# Side-chain edits in a minibinder against a *Streptococcus uberis* DUF1642 protein

The target was a DUF1642 domain-containing protein from *Streptococcus uberis*, possibly represented by a single domain.

Target sequence: MIKLTREQDEVVGSFNKFNSITAKSFMIELLFKANGMLAETFKTDEEKLKAIQAILDGKWEVEEEPLYYVRNNKGVALLRKVNGEVETSLPFADFFFDDNKKDFQLTKHEVASYDPRYLEFLEEVE

Starting binder, 64 residues: MSLKRKIRLLIFEASVYSSLADYILENAAKNGGYISLDELKEAREALKYAMEALDELEEAVKQQ

Modelled complex:
């Protein structure tokens, strides 16, 4: 099964409403248009070939990024995500951590985009 | 999804769906002006989805 990033999945998924050869041909042409709408989402020939295969198959999987907790050496959760936005945790967030673990699970990219100094505190979610 | 990411996706969808409709019509023009009912239906569906993306985009822009 072809695996796409989340961003790639959103783009290819927008076309999944159309099954005709014409629609598929259009998207394939768009993939190779220099500086086109898809150039940043599918940068390499390998990524474009994967997209073509996903279009032809009509199915693919989303590659999930590993998730991490961001904790200090005392086990205190330092960061969480609320409504898709990363923020520092409240001082007493650990009282609720065990019942709300998903709110504290972040990708490495999300942590780095917020503040790369937190990258040294990552604990992989098992 | 963040509002900014949602807006970018909606702009992409509106652009891509309207471009598909144009692609179908351009091919028909090149084929002596012939267009099948299936092609016409698909062009109409593409424009419908483009309009829906624009409706959602308008609502998202109002929240900006």
């Amino acid at each position: 099964m072809i695996k796409l990033t989340r961003e790639q999945d959103e783009v290819v998924g927008s076309f999944n409403k159309f099954n005709s050869i014409t629609a598929k041909s259009f998207m394939i042409e768009l993939l190779f248009k220099a500086n086109g709408m898809l150039a940043e989402t599918f940068k390499t020939d390998e990524e474009k070939l994967k997209a073509i295969q996903a279009i032809l198959d009509g199915k693919w999987e989303v590659e999930e990024e590993p998730l991490y907790y961001v904790r200090n050496n005392k086990g205190v959760a330092l960061l969480r995500k609320v409504n898709g936005e990363v923020e520092t945790s409240l001082p007493f967030a650990d009282f609720f951590f065990d019942d709300n673990k998903k709110d504290f699970q972040l990708t490495k990219h999300e942590v780095a985009s917020y503040d790369p100094r937190y990258l040294e505190f990552l604990e992989e979610v098992e | 999804m963040s509002l900014k990411r949602k807006i970018r996706l909606l702009i992409f969808e509106a652009s891509v769906y309207s471009s598909l409709a144009d692609y179908i019509l351009e091919n028909a023009a090149k084929n002596g002006g012939y267009i099948s009912l299936d092609e016409l239906k698909e062009a109409r569906e593409a424009l419908k989805y483009a309009m829906e993306a624009l409706d959602e985009l308008e609502e998202a822009v109002k929240q900006q």

The site on the target combined hydrophobic helical residues (V11, F15, A23, F26, L30, M37, L38), polar and acidic ones (E7, E10, S14, T22, E29, E40), and a loop from K17 to S20 that carried F18. The binder addressed it mainly through helix 1, with helix 2 reaching the loop.

Nothing was measured in a laboratory: every structure and every outcome was computed. Each round edited the best design so far, called the reference, and was judged against it.

## Round 1: L20M

L20M was predicted to be harmful. In helix 1, the binder's L20 had rested against target F18, A23 and F26, whereas the methionine variant could not be placed reliably. Methionine is also hydrophobic, but its longer, unbranched chain may have fitted this space less well.

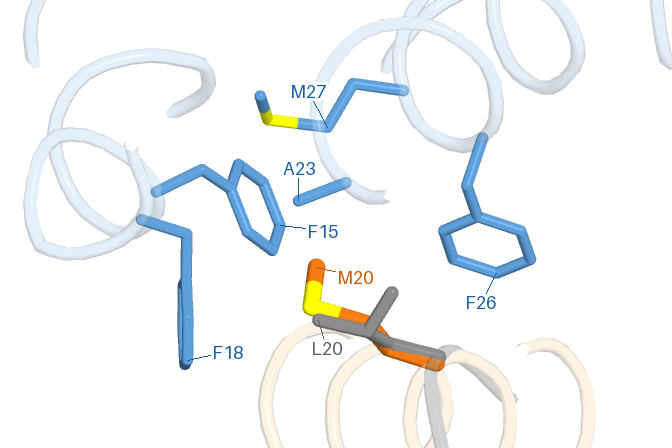
L20M near target F15, F18, A23, F26 and M27, with the old side chain in gray, the new one in orange and target residues in blue. Dashes in these pictures mark polar contacts in a single prediction; the text counts only contacts that most of the models share.

## Round 2: R5Q

With R5Q, predicted binding was reduced. Near the start of helix 1, R5 had formed a salt bridge with target E10, despite lying close to the like-charged target R6. The variant had no dependable binding geometry. Neutral glutamine would remove both the attraction and the repulsion, so the attraction probably mattered more.

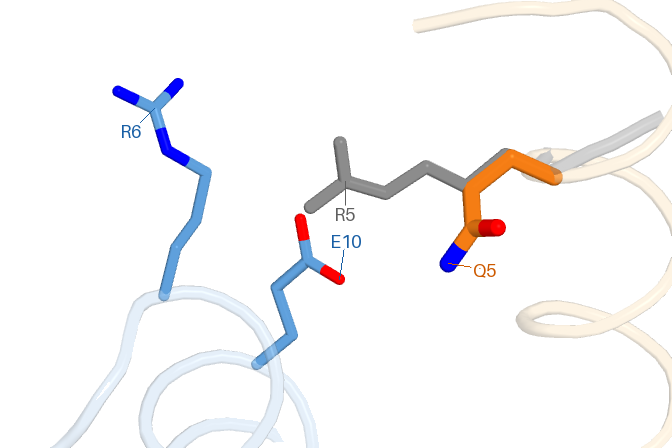
R5Q laid onto the earlier design's pose, with target R6 and E10.

## Round 3: F12V

F12V also reduced predicted binding. The helix 1 phenylalanine had covered a hydrophobic patch of target V11, M37 and L38. With valine, the binder's position was uncertain, plausibly because so short a side chain could not span the patch.

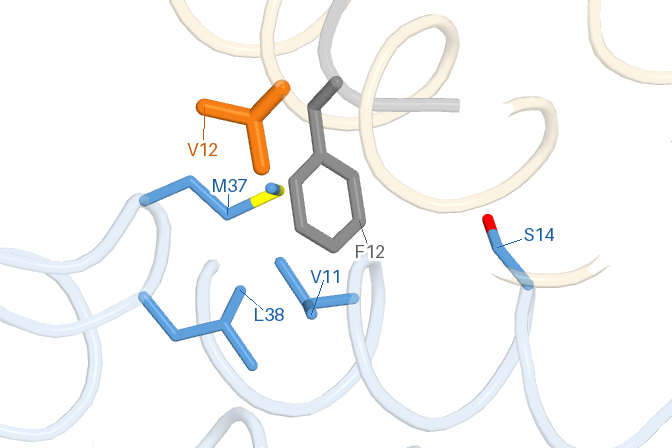
F12V with target V11, S14, M37 and L38.

## Round 4: Y23K

Y23K was predicted to be very harmful. Further along helix 1, Y23 had lain against target T22, F26 and E29 and hydrogen-bonded to E29. Lysine could in principle pair with that glutamate, but no convincing complex emerged. The broad aromatic face was apparently worth more than a complementary charge.

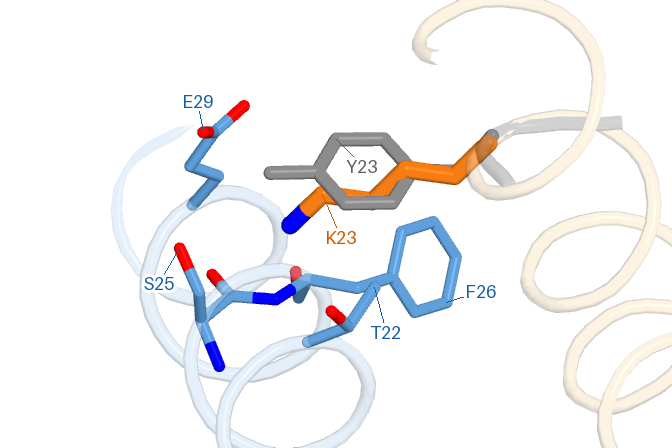
Y23K laid onto the earlier design's pose, with target T22, S25, F26 and E29.

## Round 5: L9S

Predicted binding fell with L9S. The helix 1 leucine had only grazed target E10 and S14, yet the serine variant lacked a well-defined placement. Such marginal contacts did not explain the result, although serine's lower helix propensity may have contributed.

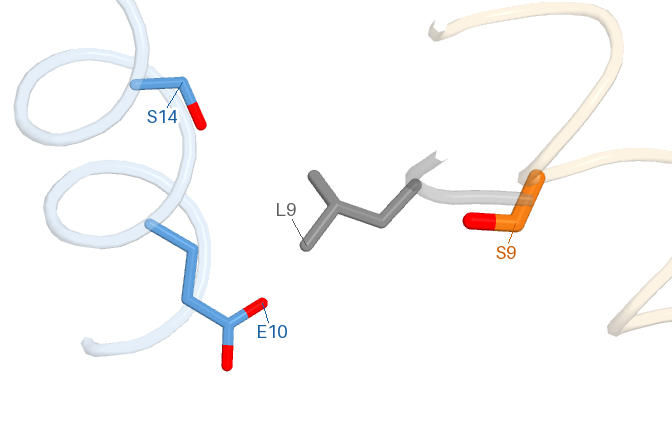
L9S with target E10 and S14.

## Round 6: L20P

L20P greatly reduced predicted binding. It removed the leucine seated among target F18, A23 and F26, and the resulting complex was too uncertain to interpret. Proline lacks the backbone NH needed for helical hydrogen bonding, so a distorted helix 1 may have compounded the lost packing.

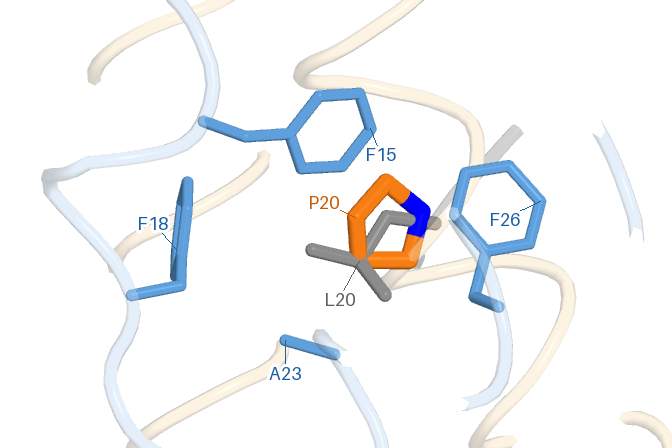
L20P laid onto the earlier design's pose, with target F15, F18, A23 and F26.

## Round 7: A46E

A46E was predicted to be harmful. In helix 2, A46 had sat against the ring of target F18, and the glutamate variant found no clear orientation on the target. A larger, charged side chain was probably ill suited to this close, nonpolar contact.

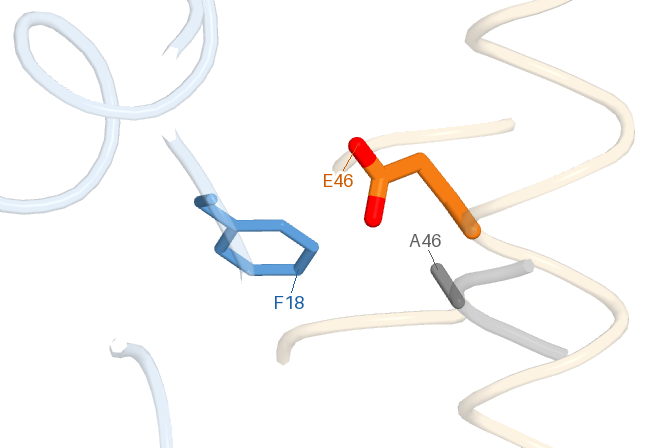
A46E beside target F18.

## Round 8: E42V

For E42V, predicted binding was again reduced. One turn earlier in helix 2, E42 had touched target F18 and hydrogen-bonded to target S20. The variant could not be positioned with confidence. Valine cannot make that side-chain bond and is less favorable in helices, and either could account for the loss.

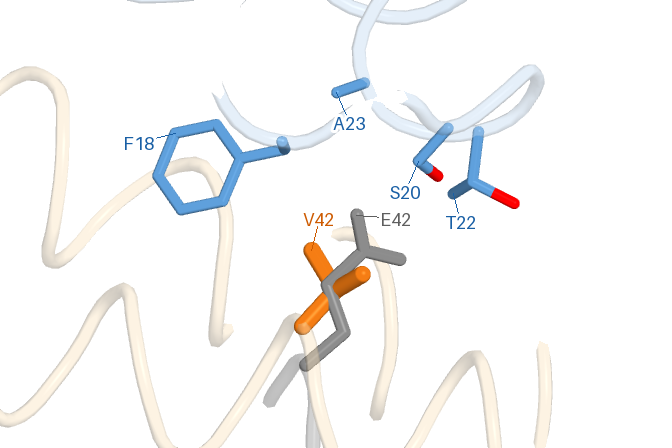
E42V with target F18, S20, T22 and A23.

## Round 9: F12Y

F12Y was predicted to be helpful and became the reference. Tyrosine kept the contacts with target V11 and M37 but exchanged L38 for F15. Elsewhere, binder R5 gained packing and a salt bridge with target E7, and binder M1 reached target E10, while binder Y23 stopped packing against target E29. The new hydroxyl had no evident hydrogen-bond partner, so the benefit may have come from a small reseating of helix 1.

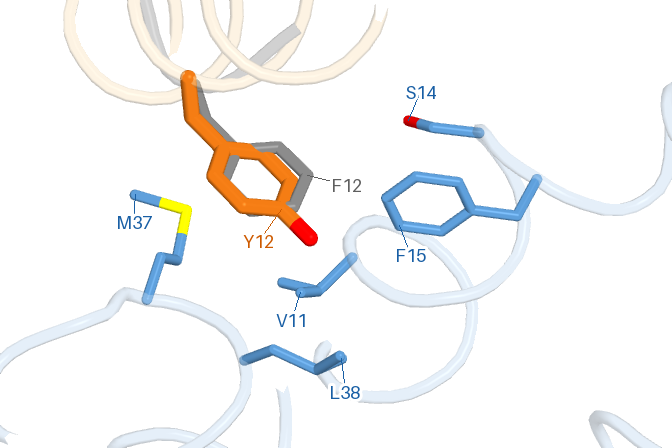
F12Y with target V11, S14, F15, M37 and L38.

## Round 10: A46L

On the F12Y background, A46L reduced predicted binding. Leucine touched target F18 as alanine had, but binder L20 and E42 both lost contact with that ring. A new hydrogen bond from binder R5 to the backbone of target E7 did not compensate. The extra bulk seemed to crowd other residues away from F18.

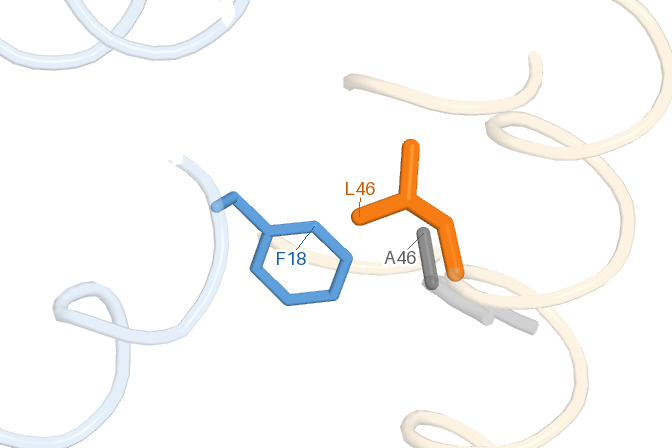
A46L beside target F18.

## Round 11: Y17A

Predicted binding was improved by Y17A, which was carried forward alongside F12Y. In helix 1, Y17 had packed against target S14 and F18 and hydrogen-bonded to the S14 backbone and to target K17. Alanine merely brushed target F15.

Other residues gained, however. Binder Y49 took over the bond to the S14 backbone and reached F15, and binder Y12 formed a hydrogen bond to the backbone of target V11. Although well connected itself, the large residue at position 17 had probably kept its neighbors from settling against the target.

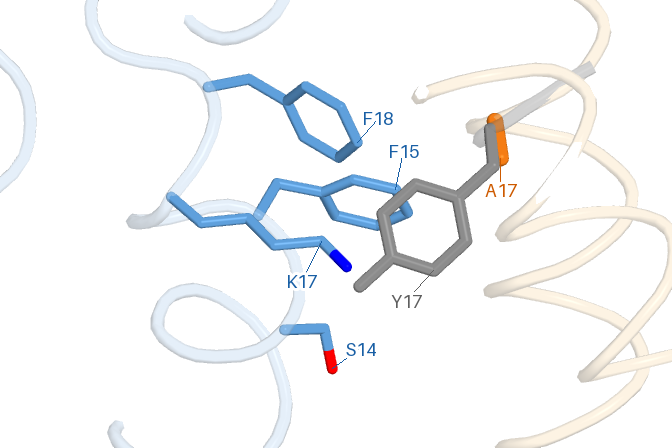
Y17A with target S14, F15, K17 and F18.

## Round 12: L20A

L20A sharply reduced predicted binding. Alanine kept target A23 and picked up T22, but lost both aromatic partners, F18 and F26. Binder L9, V16 and A17 gained contacts with target M37, A23 and F18, respectively. Meanwhile, binder V16 left target L30, A46 left F18, and Y23 lost its hydrogen bond to E29. The interface appeared to shift around a gap that leucine had filled.

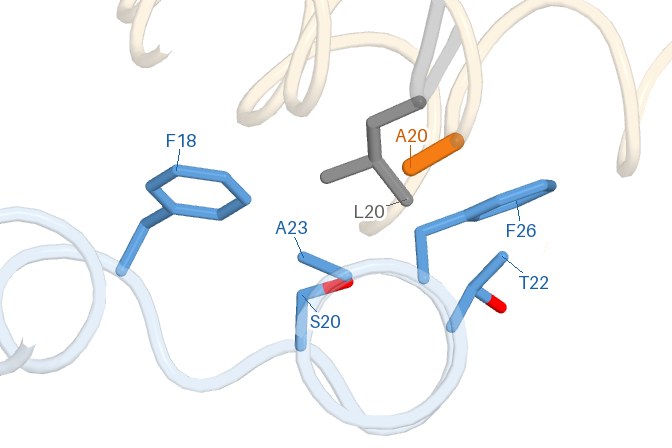
L20A with target F18, S20, T22, A23 and F26.

## Round 13: Y49F

Y49F improved predicted binding and joined F12Y/Y17A in the reference. In helix 2, Y49 had packed against target F15, K17 and F18 and hydrogen-bonded to the S14 backbone. Phenylalanine gave up that bond, kept the packing and extended it to S14. The ring thus seemed to be the useful part, and the hydroxyl's bond may not have repaid the cost of shedding water.

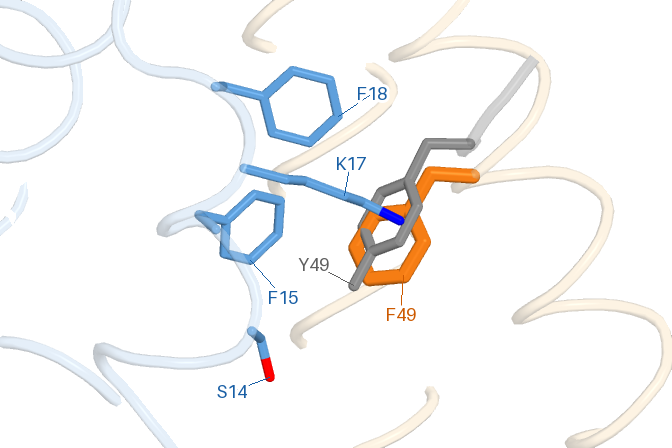
Y49F with target S14, F15, K17 and F18.

## Round 14: Y12V

Y12V was predicted to be strongly harmful. Valine touched only target V11, losing tyrosine's packing against F15 and M37 and its hydrogen bond to the V11 backbone. Binder R5 also lost its packing and salt bridge with target E7, and binder R8 left M37, although binder L9 gained target E10. Together with round 3, this suggested that an aromatic ring here helped seat the early turns of helix 1.

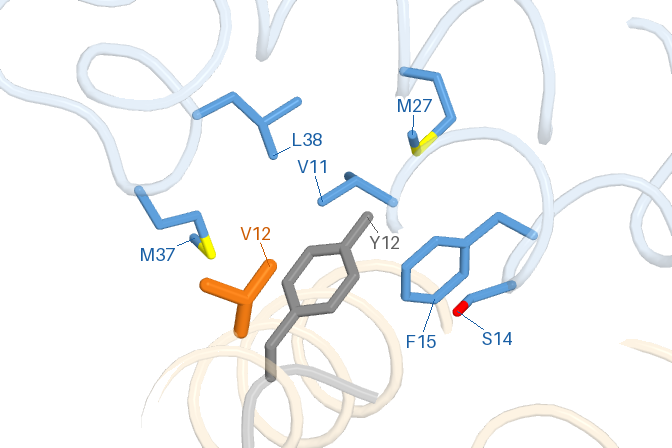
Y12V with target V11, S14, F15, M27, M37 and L38.

## Round 15: A17N

With A17N, predicted binding dropped steeply. Alanine by then rested against target F15, whereas asparagine only skimmed target S14 and F18. Binder F49 lost S14 and F15, and binder Y12 lost its bond to the V11 backbone. This largely undid the kind of gains seen in round 11, supporting the inference that position 17 had to stay small to leave its neighbors room.

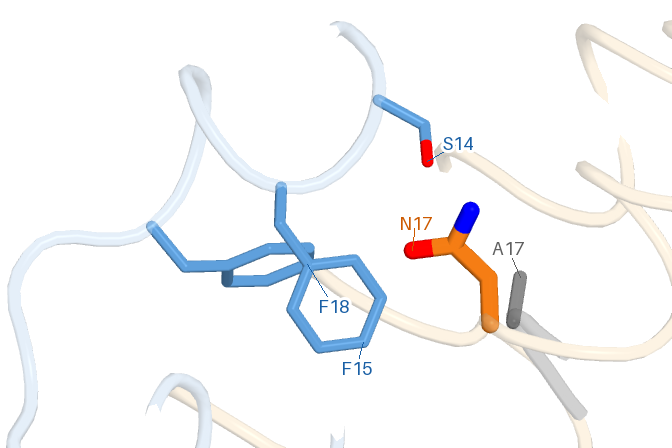
A17N with target S14, F15 and F18.

## Round 16: A46F

A46F caused a large reduction in predicted binding. Phenylalanine kept target F18 and added A23, while binder M1, R5 and V16 gained contacts with target E10, the E7 backbone and F26, respectively. However, binder Y23 came away from F26, and binder F49 from target S14. Glutamate, leucine and phenylalanine had all fared worse than alanine, which pointed to limited space at this position.

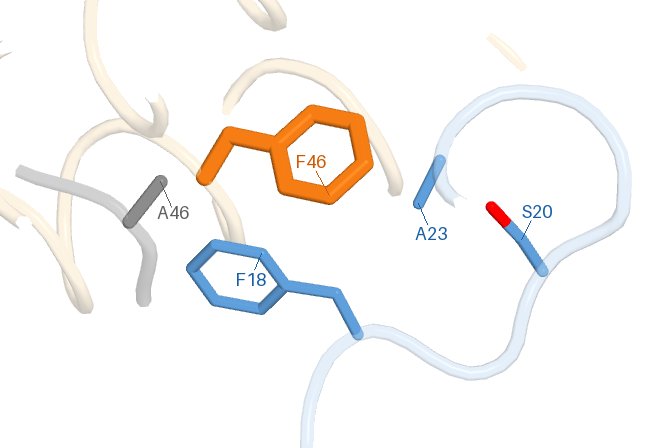
A46F with target F18, S20 and A23.

## Round 17: L9P

L9P was predicted to be highly harmful. In this reference, L9 lay against target M37, and the proline variant yielded no trustworthy arrangement. Proline probably disturbed helix 1 as well as removing that contact. Since serine had also been unfavorable, helix stability was a possible common cause.

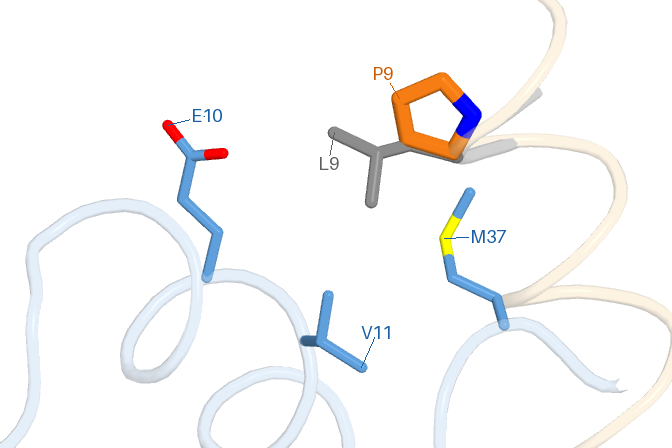
L9P laid onto the earlier design's pose, with target E10, V11 and M37.

## The final design

The best design was F12Y/Y17A/Y49F, reached in round 13. Its predicted binding was greatly improved over the start, and its interface was modelled with confidence.

Final sequence: MSLKRKIRLLIYEASVASSLADYILENAAKNGGYISLDELKEAREALKFAMEALDELEEAVKQQ

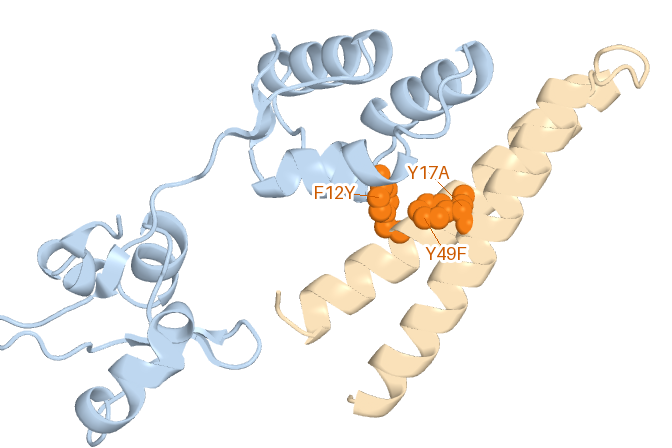
The whole final complex, with the target in pale blue, the binder in pale orange and the side chains that differ from the start as orange spheres.

## What the target favored in a binder

The predictions favored large nonpolar side chains at four binder positions. Position 12 did best with tyrosine, spanning target V11, F15 and M37. Position 20 preferred leucine, between target F18, A23 and F26. Position 23 preferred tyrosine to lysine against target T22 and F26, and position 49 preferred phenylalanine to tyrosine against target S14, F15, K17 and F18. Leucine at position 9, beside target M37, supported this set.

Around these, the predictions favored alanine at binder positions 17 and 46, facing target F15 and F18, where every larger residue examined fared worse. They also favored arginine at binder position 5, paired with target E7 and E10, and glutamate at 42, bonded to target S20. Binder R8, E13, V16 and S19 contacted target M37/E40, S14, F15/L30 and F26, respectively, but were never edited, so their preferences remained unknown.

The changes to avoid, according to the predictions, were shrinking positions 12 or 20, enlarging 17 or 46, removing the polar partners at 5 or 42, and placing proline within the contact stretch of helix 1. An edit's own contacts were a poor guide unless its effect on neighboring residues was also considered.